Scientist: The nanobody covers a surface of helices and loops, including the C-terminal tail, on a DUF86 domain-containing protein from Hymenobacter.

The target sequence is MHIRDEVLFLQRCRSAYELGTIIHDETLSRAVVRSLEIIGEATKHVPLAWRDAYSQVQWKGIAGIRDRMIHHYFDIDFEIVAAVLENDLDTLGKTVALMLSELIDNPLHFS

The starting nanobody is QVQLQESGGGSVQPGGSLTLSCAASGYTPGILLMGWFRQAPGKENEGVAAIRIPTGTTTYADSVKGRFTISRDNAKDTVYLRMNSLKPEDTAIYYCASRTPSKRKVSIEKYWGQGTQVTVSS

This is the structural model for those sequences.
């Protein structure tokens, strides 16, 4: 699942750099925005039943993140970027890890 | 909280059939997996069959493949275990179980029913 890989990348960026550095560095900001776009697109392919079951994630906001970040002149709204990095990223990462674990766990083993 | 209630157990002769039901109540829209487990006297708990509620994907223990069928109702809050060609070794208490994401934590909760007895004997 591409979402997990992108979340791990974004968590590393958040740990390694201050938010101001990320926003003002052209390379870091482009990488972060791209990762968020990938997450947003991949979120649209998560089945609705799974999104309903894991309702602790703000799925609608994440799925629409490209439209939320990019204004009609293709300017990046870095307040949205910052909010996602600070408020949504960890819950999404933990939830995706649970989803992957549930998919690979033996359905016949409840220990 | 999810509550699970089994029904349909009983006694049958070898070769007979029974259908078990498990009704889930409480927070049922979040149930990811429901399954049947059994425990015979002196033996460990054994997974029998499970169904992933969102997709309908089924899994069976080798000992019951071809004889048992798990299914779910349209509302996705009840699962059935149709048991055909029953053998004495199928005698056990059958438990329904579920996996459900926690509403409060980022975790998976596990719920068990009280069990229903199935006895296969002459």
């Amino acid at each position: 699942m591409h979402i997990r890989d992108e979340v791990l990348f974004l968590q590393r960026c958040r740990s390694a750099y201050e938010l101001g550095t990320i926003i003002h560095d052209e390379t870091l900001s482009r990488a972060v925005v791209r990762s968020l776009e990938i997450i947003g697109e991949a979120t649209k392919h998560v089945p609705l039943a799974w999104r309903d079951a894991y309702s602790q994630v703000q799925w609608k906001g994440i799925a629409g993140i490209r439209d939320r970040m990019i204004h009609h002149y293709f300017d990046i709204d870095f307040e949205i970027v910052a909010a996602v990095l600070e408020n949504d990223l960890d819950t999404l990462g933990k939830t995706v890890a649970l989803m992957l674990s549930e998919l690979i766990d033996n359905p016949l083993h409840f220990s | 909280q999810v509550q699970l209630q089994e029904s349909g157990g009983g006694s049958v002769q070898p070769g007979g059939s029974l259908t078990l039901s498990c009704a889930a109540s409480g927070y049922t829209p979040g149930i990811l997996l429901m399954g049947w487990f059994r425990q015979a006297p002196g033996k460990e708990n054994e997974g029998v069959a499970a169904i992933r509620i969102p997709t309908g994907t089924t899994t069976y223990a080798d000992s019951v493949k071809g004889r048992f069928t798990i299914s779910r109702d349209n509302a996705k809050d009840t699962v059935y275990l149709r048991m055909n060609s029953l053998k004495p070794e199928d005698t056990a208490i059958y438990y329904c179980a579920s996996r459900t994401p926690s509403k409060r934590k980022v975790s998976i909760e596990k719920y068990w029913g009280q069990g229903t007895q199935v006895t296969v004997s002459s």

Colleague: The structures here are modeled, so every binding effect is a prediction rather than a measurement. Numbering is sequential along each chain and follows no antibody scheme.

Scientist: In the binder, Leu33 rests against target Pro107 and Phe110, Ile108 meets target Tyr54, and Lys110 grazes target Ser111. Would you keep the L33G+I108H+K110L mutant or drop it?

Colleague: Drop it; predicted binding suffers, and no reliable pose emerges. Losing two hydrophobic contacts may be responsible, but the mutations can't be separated.

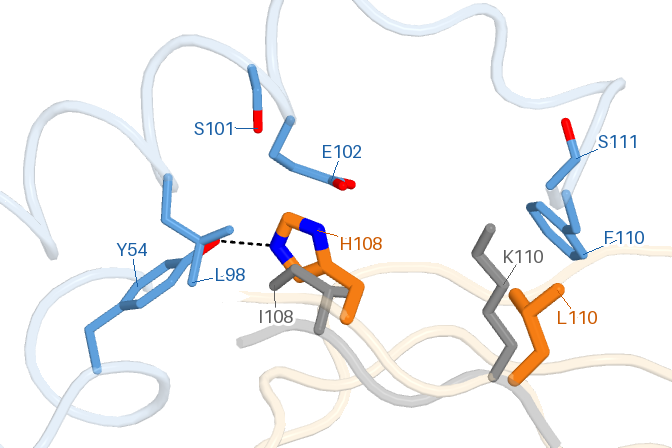
I108H and K110L are shown near target Tyr54, Phe110 and Ser111, with old side chains gray, new ones orange and target residues blue. Each close-up shows one of several predicted models, with close polar atoms joined by dashes; the text follows the consensus of the predictions, so the two can differ.

Scientist: Binder Leu32 touches target Trp50, Ala53, Tyr54 and Glu102. Binder Arg52 and Arg99 hydrogen-bond to the target backbone, and Arg99 forms a salt bridge with target Glu102. L32M+R52L+R99N: keep or toss?

Colleague: Toss; modeled binding worsens. The new contacts are uncertain, though removing both arginines plausibly strips away polar anchors.

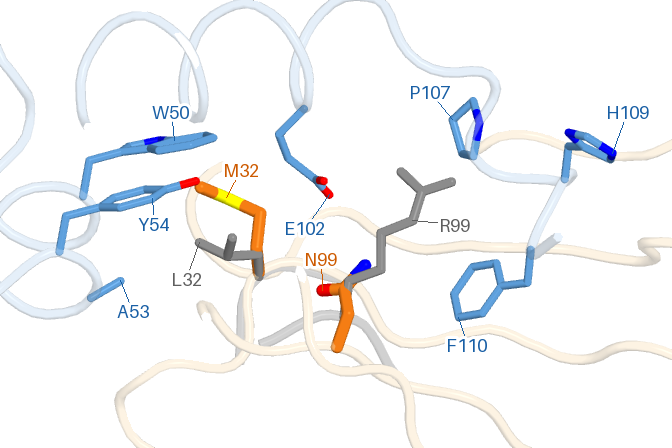
L32M and R99N are overlaid on the earlier pose, near target Trp50, Tyr54 and Glu102.

Scientist: Besides that salt bridge, binder Arg99 bonds to the backbone of target Asn106 and His109 and leans on target Phe110. Is R99Q alone positive, negative or null for affinity?

Colleague: Negative, the prediction says, with no dependable pose. Glutamine can hydrogen-bond but is shorter and neutral, so the site probably needs arginine's reach and charge.

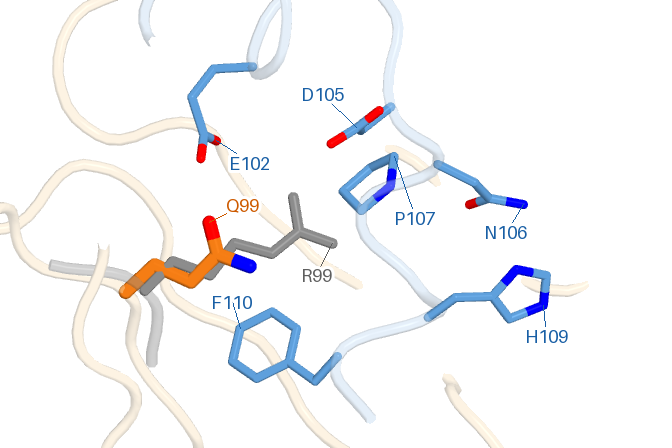
R99Q is shown with target Glu102, Asn106, His109 and Phe110.

Scientist: L32Y+R99S+S107N changes the binder's leucine beside target Trp50, that same arginine, and a serine that brushes target Leu98. Keep it or drop it?

Colleague: Drop it; binding is expected to suffer, and the pose is unresolved. Losing Arg99 could suffice, so this says little about the other mutations.

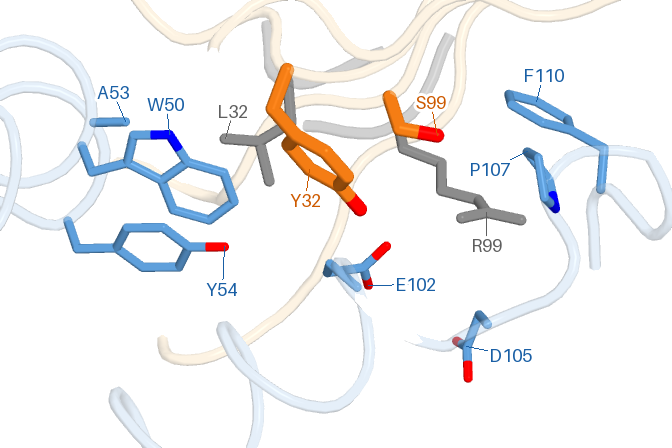
L32Y and R99S are shown with target Trp50, Tyr54 and Glu102.

Scientist: Binder Arg52 bonds to the backbone of target Glu102 and Leu103, Thr59 touches target Pro107 and Leu108, and Ala97 meets target Phe110. R52A+T59S+A97I: keep or toss?

Colleague: Toss; computed binding worsens. Without a trustworthy pose, I can only suggest lost hydrogen bonds or crowding of target Phe110.

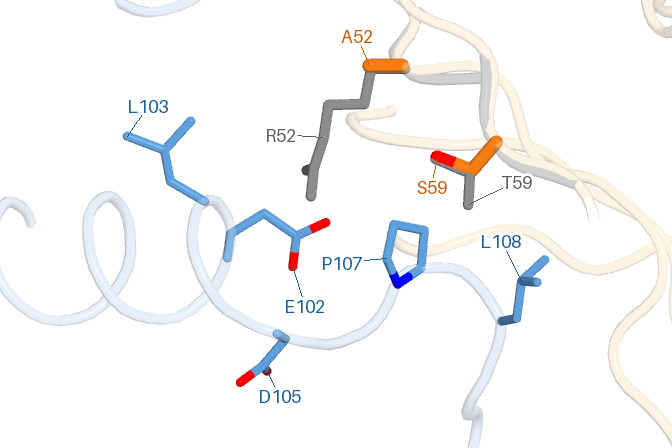
R52A and T59S are overlaid on the earlier pose, near target Glu102, Leu103 and Pro107.

Scientist: Pro101, in the binder's CDR3 loop, lies against target Ala53 and Tyr54. How do you rate P101L for affinity?

Colleague: Positive, by prediction, making this the best design so far. Leucine keeps the Tyr54 contact. Binder Lys105 gains hydrogen bonds to target Ser55 and Gln56, and binder Thr55 reaches target Trp50, although binder Val106 leaves target Lys94. Replacing the rigid proline may let the loop settle differently.

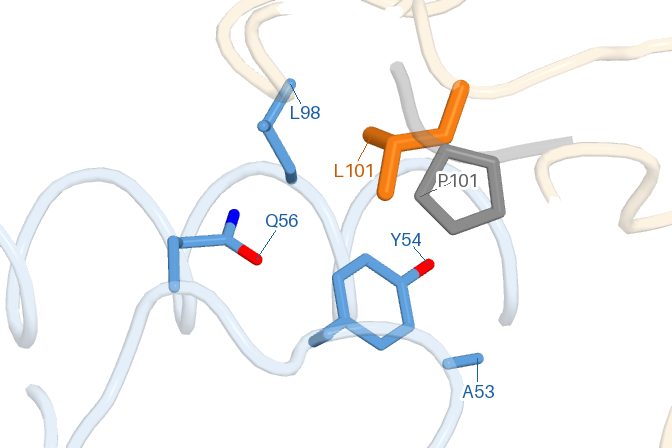
P101L is shown with target Ala53, Tyr54 and Gln56.

Scientist: With Leu101 carried forward, binder Leu32 touches target Tyr54 and Glu102, Pro54 meets target Ala49, and Lys110 skims target Ser111. Would you keep L32F+P54F+K110L?

Colleague: Drop it; predicted binding suffers badly, with no clear placement. Two new aromatic rings may be too bulky against the target's helices.

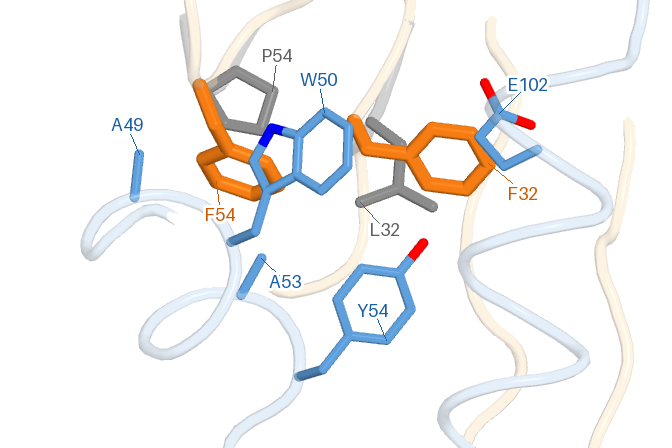
L32F and P54F are overlaid on the earlier pose, near target Ala49, Trp50 and Tyr54.

Scientist: L32I+L33V+R99L alters the binder's leucines against target Tyr54 and Pro107, plus its arginine paired with target Glu102. Keep or toss?

Colleague: Toss; modeled binding worsens sharply, and the contacts can't be trusted. Leucine cannot replace arginine's salt bridge or hydrogen bonds, which likely contributes.

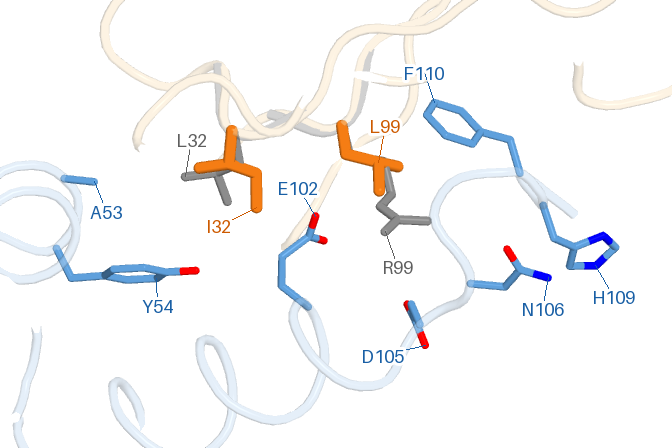
R99L and L32I are overlaid on the earlier pose, near target Tyr54, Glu102 and Phe110.

Scientist: Binder Ala50 touches target Pro107, Arg52 now forms a salt bridge with target Glu102, and Lys105 bonds to target Ser55 and Gln56. Rate A50M+R52I+K105T.

Colleague: Strongly negative for predicted affinity, without a convincing pose. Methionine may crowd the target's tail while the other mutations disrupt polar contacts.

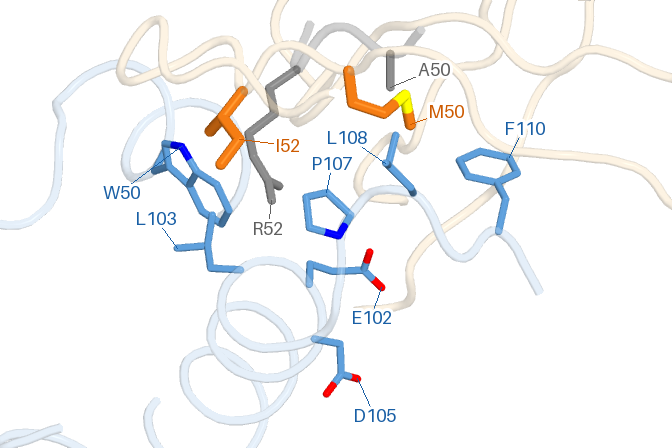
A50M and R52I are shown with target Glu102, Asp105 and Pro107.

Scientist: L32A+R99T+L101W replaces both binder leucines on target Tyr54, along with the arginine that spans target Glu102 and the tail. Keep it or drop it?

Colleague: Drop it; expected binding falls steeply. No pose is reliable, and with Arg99 gone again, I can't single out the tryptophan or alanine.

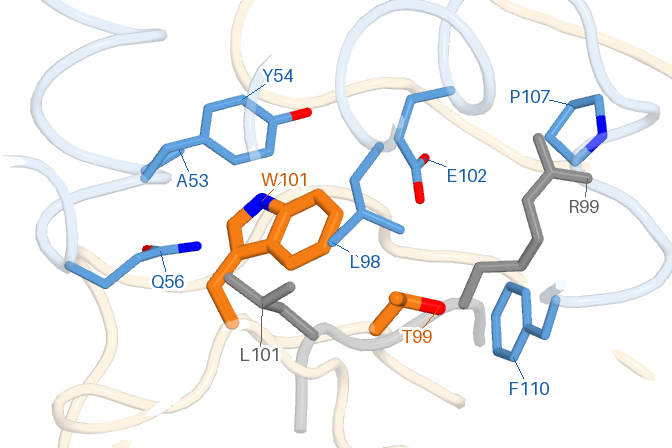
R99T and L101W are shown with target Tyr54, Glu102 and Phe110.

Scientist: Thr55, in the binder's CDR2, rests on target Trp50. T55E: keep or toss?

Colleague: Keep; predicted binding improves, and Glu55 joins the best design so far. It retains the packing and adds a hydrogen bond to Trp50, probably because its longer side chain brings an acceptor to the indole NH.

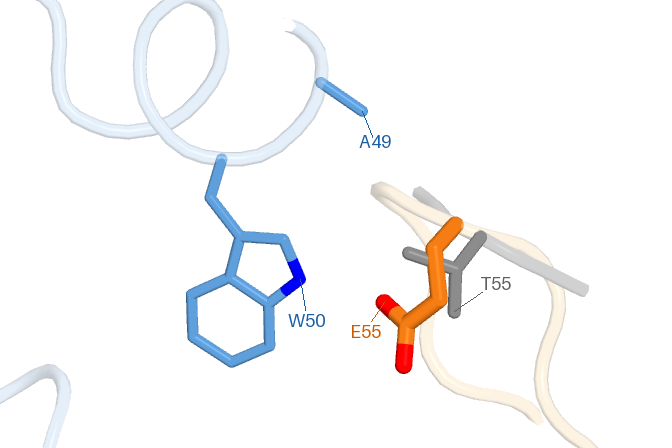
T55E is shown with target Ala49 and Trp50.

Scientist: Binder Leu101 still sits against target Tyr54. Is L101V positive, negative or null?

Colleague: Negative for computed affinity. Valine still touches Tyr54, but binder Ile108 loses contact with target Glu102. The shorter side chain may shift CDR3 unfavorably in this particular design.

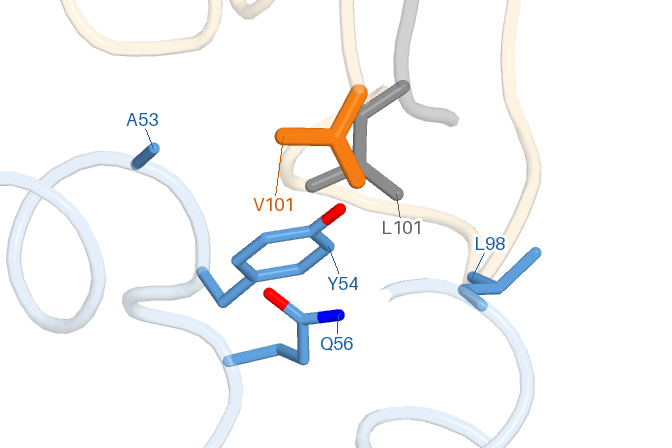
L101V is shown with target Ala53, Tyr54 and Leu98.

Scientist: Binder Lys103, in CDR3, hydrogen-bonds to target Ser55 and touches target Gln56. Would you keep K103P or drop it?

Colleague: Either way; predicted binding hardly shifts, so the best design so far retains lysine. Proline makes no lasting target contact, while binder Arg99 picks up target Asp105. The lysine's contacts seem dispensable or compensated.

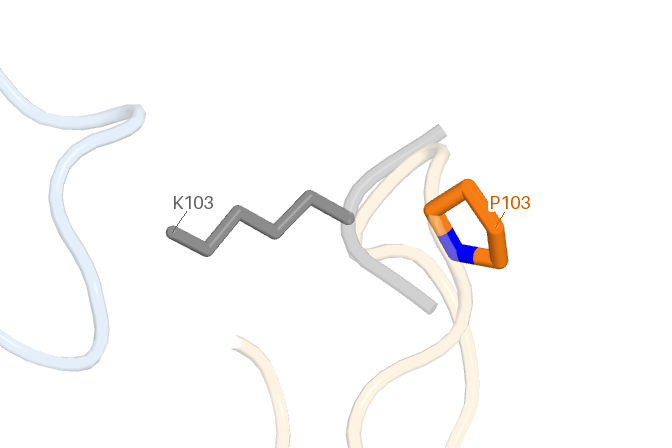
K103P is shown with the old binder overlaid on the new pose and no target residue close enough to draw.

Scientist: P29S+G35A+K103P combines that mutation with two in the binder's CDR1, where neither Pro29 nor Gly35 steadily touches the target. Keep or toss?

Colleague: Keep; modeled binding improves, and all three carry forward. Binder Ala35 now meets target Phe110, while Ser29 and Pro103 make no stable contact. Binder Phe37 gains target His109 and Arg99 forms a salt bridge with target Asp105, though Ile108 loses target Glu102. Alanine's methyl may fill a gap beside Phe110, but no mutant isolates it.

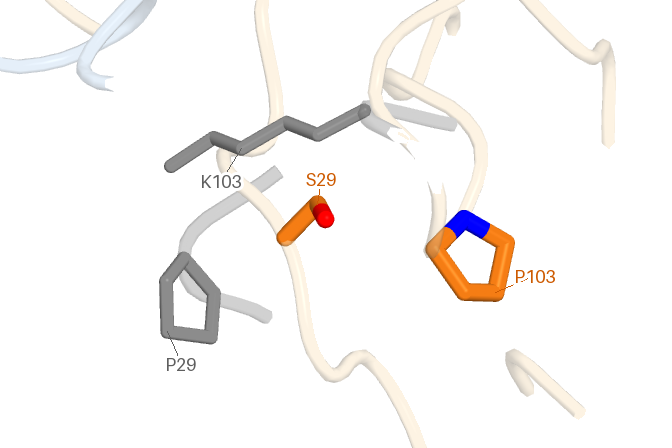
K103P and P29S are shown with the old binder overlaid on the new pose and no target residue within drawing range.

Scientist: Binder Leu33 touches target Pro107 and Phe110, Leu101 meets target Tyr54, and Ile108 now rests on target Leu98. Rate L33H+L101G+I108L.

Colleague: Strongly negative in the prediction, with no settled pose. A polar histidine against the tail and a missing side chain beside Tyr54 could both weaken hydrophobic packing.

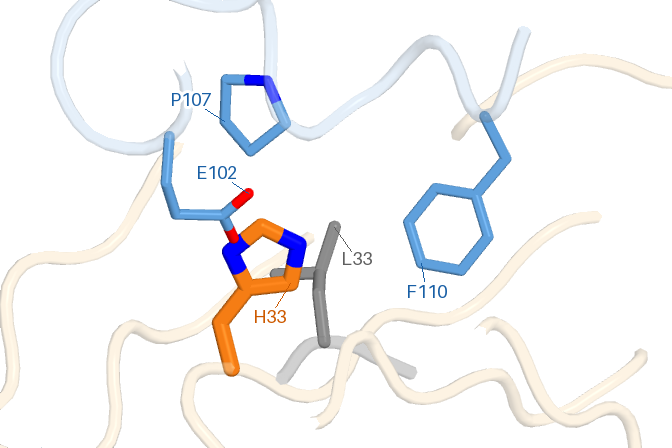
L33H is shown with target Glu102, Pro107 and Phe110.

Scientist: Binder Pro54 touches target Ala49 and Ala53, Leu101 lies on target Tyr54, and Arg104 has no steady partner on the target. Would you keep P54I+L101V+R104S?

Colleague: Keep it; predicted binding improves. Binder Ile54 contacts target Ala49 and Trp50, Val101 contacts target Ala53 and Tyr54, and Ser104 holds no contact. Binder Tyr27 gains hydrogen bonds to target Ser55 and the Ala53 backbone, and Arg52 gains one to the target's Asp105 backbone. Some contacts go, including binder Glu55's hydrogen bond to target Trp50. Valine alone is unfavorable in the earlier design, so Ile54's packing or the changed surroundings may explain the gain.

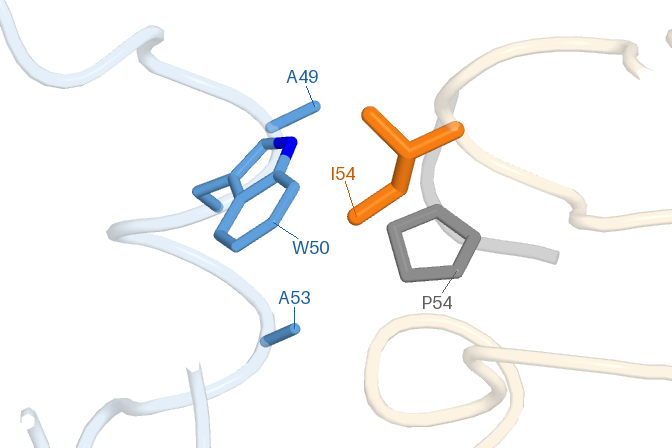
P54I is shown with target Ala49, Trp50 and Ala53.

Scientist: Which design is best overall?

Colleague: That last mutant, which carries P29S+G35A+P54I+T55E+P101V+K103P+R104S relative to the start. Its predicted binding is far better than the starting design's, with moderate confidence in the modeled interface.

Its sequence is QVQLQESGGGSVQPGGSLTLSCAASGYTSGILLMAWFRQAPGKENEGVAAIRIIEGTTTYADSVKGRFTISRDNAKDTVYLRMNSLKPEDTAIYYCASRTVSPSKVSIEKYWGQGTQVTVSS

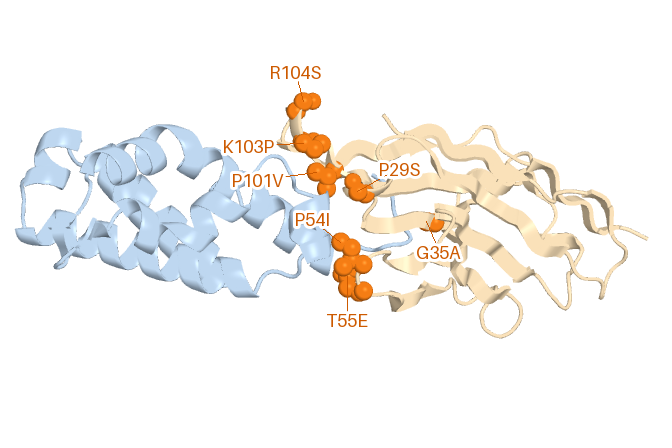
The final complex is shown with the target pale blue, the binder pale orange and side chains that differ from the start as orange spheres.

Scientist: What does this target want from a binder?

Colleague: The predictions favor a largely hydrophobic cradle for the target's tail. Binder Leu33, Ala35, Phe37, Ala97 and Trp112 surround target Phe110, while binder Ala50 and Thr59 support target Pro107. They also favor arginines at binder positions 52 and 99, which pair with target Glu102 and hydrogen-bond to nearby backbone. Arg99 has the clearest case, since replacing it alone is unfavorable.

Against the target's Ala49 to Tyr54 stretch, they favor aliphatic side chains at binder positions 32, 54 and 101, with leucine or valine at 101 depending on the other mutations. Polar groups can add hydrogen bonds nearby, as binder Tyr27 does in the final design and Glu55 does earlier.

The predictions argue against removing either arginine. More tentatively, because those mutations come in groups, they also discourage shrinking binder Leu33 or making it polar, putting aromatics at binder position 32, and enlarging binder Ala50 or Ala97.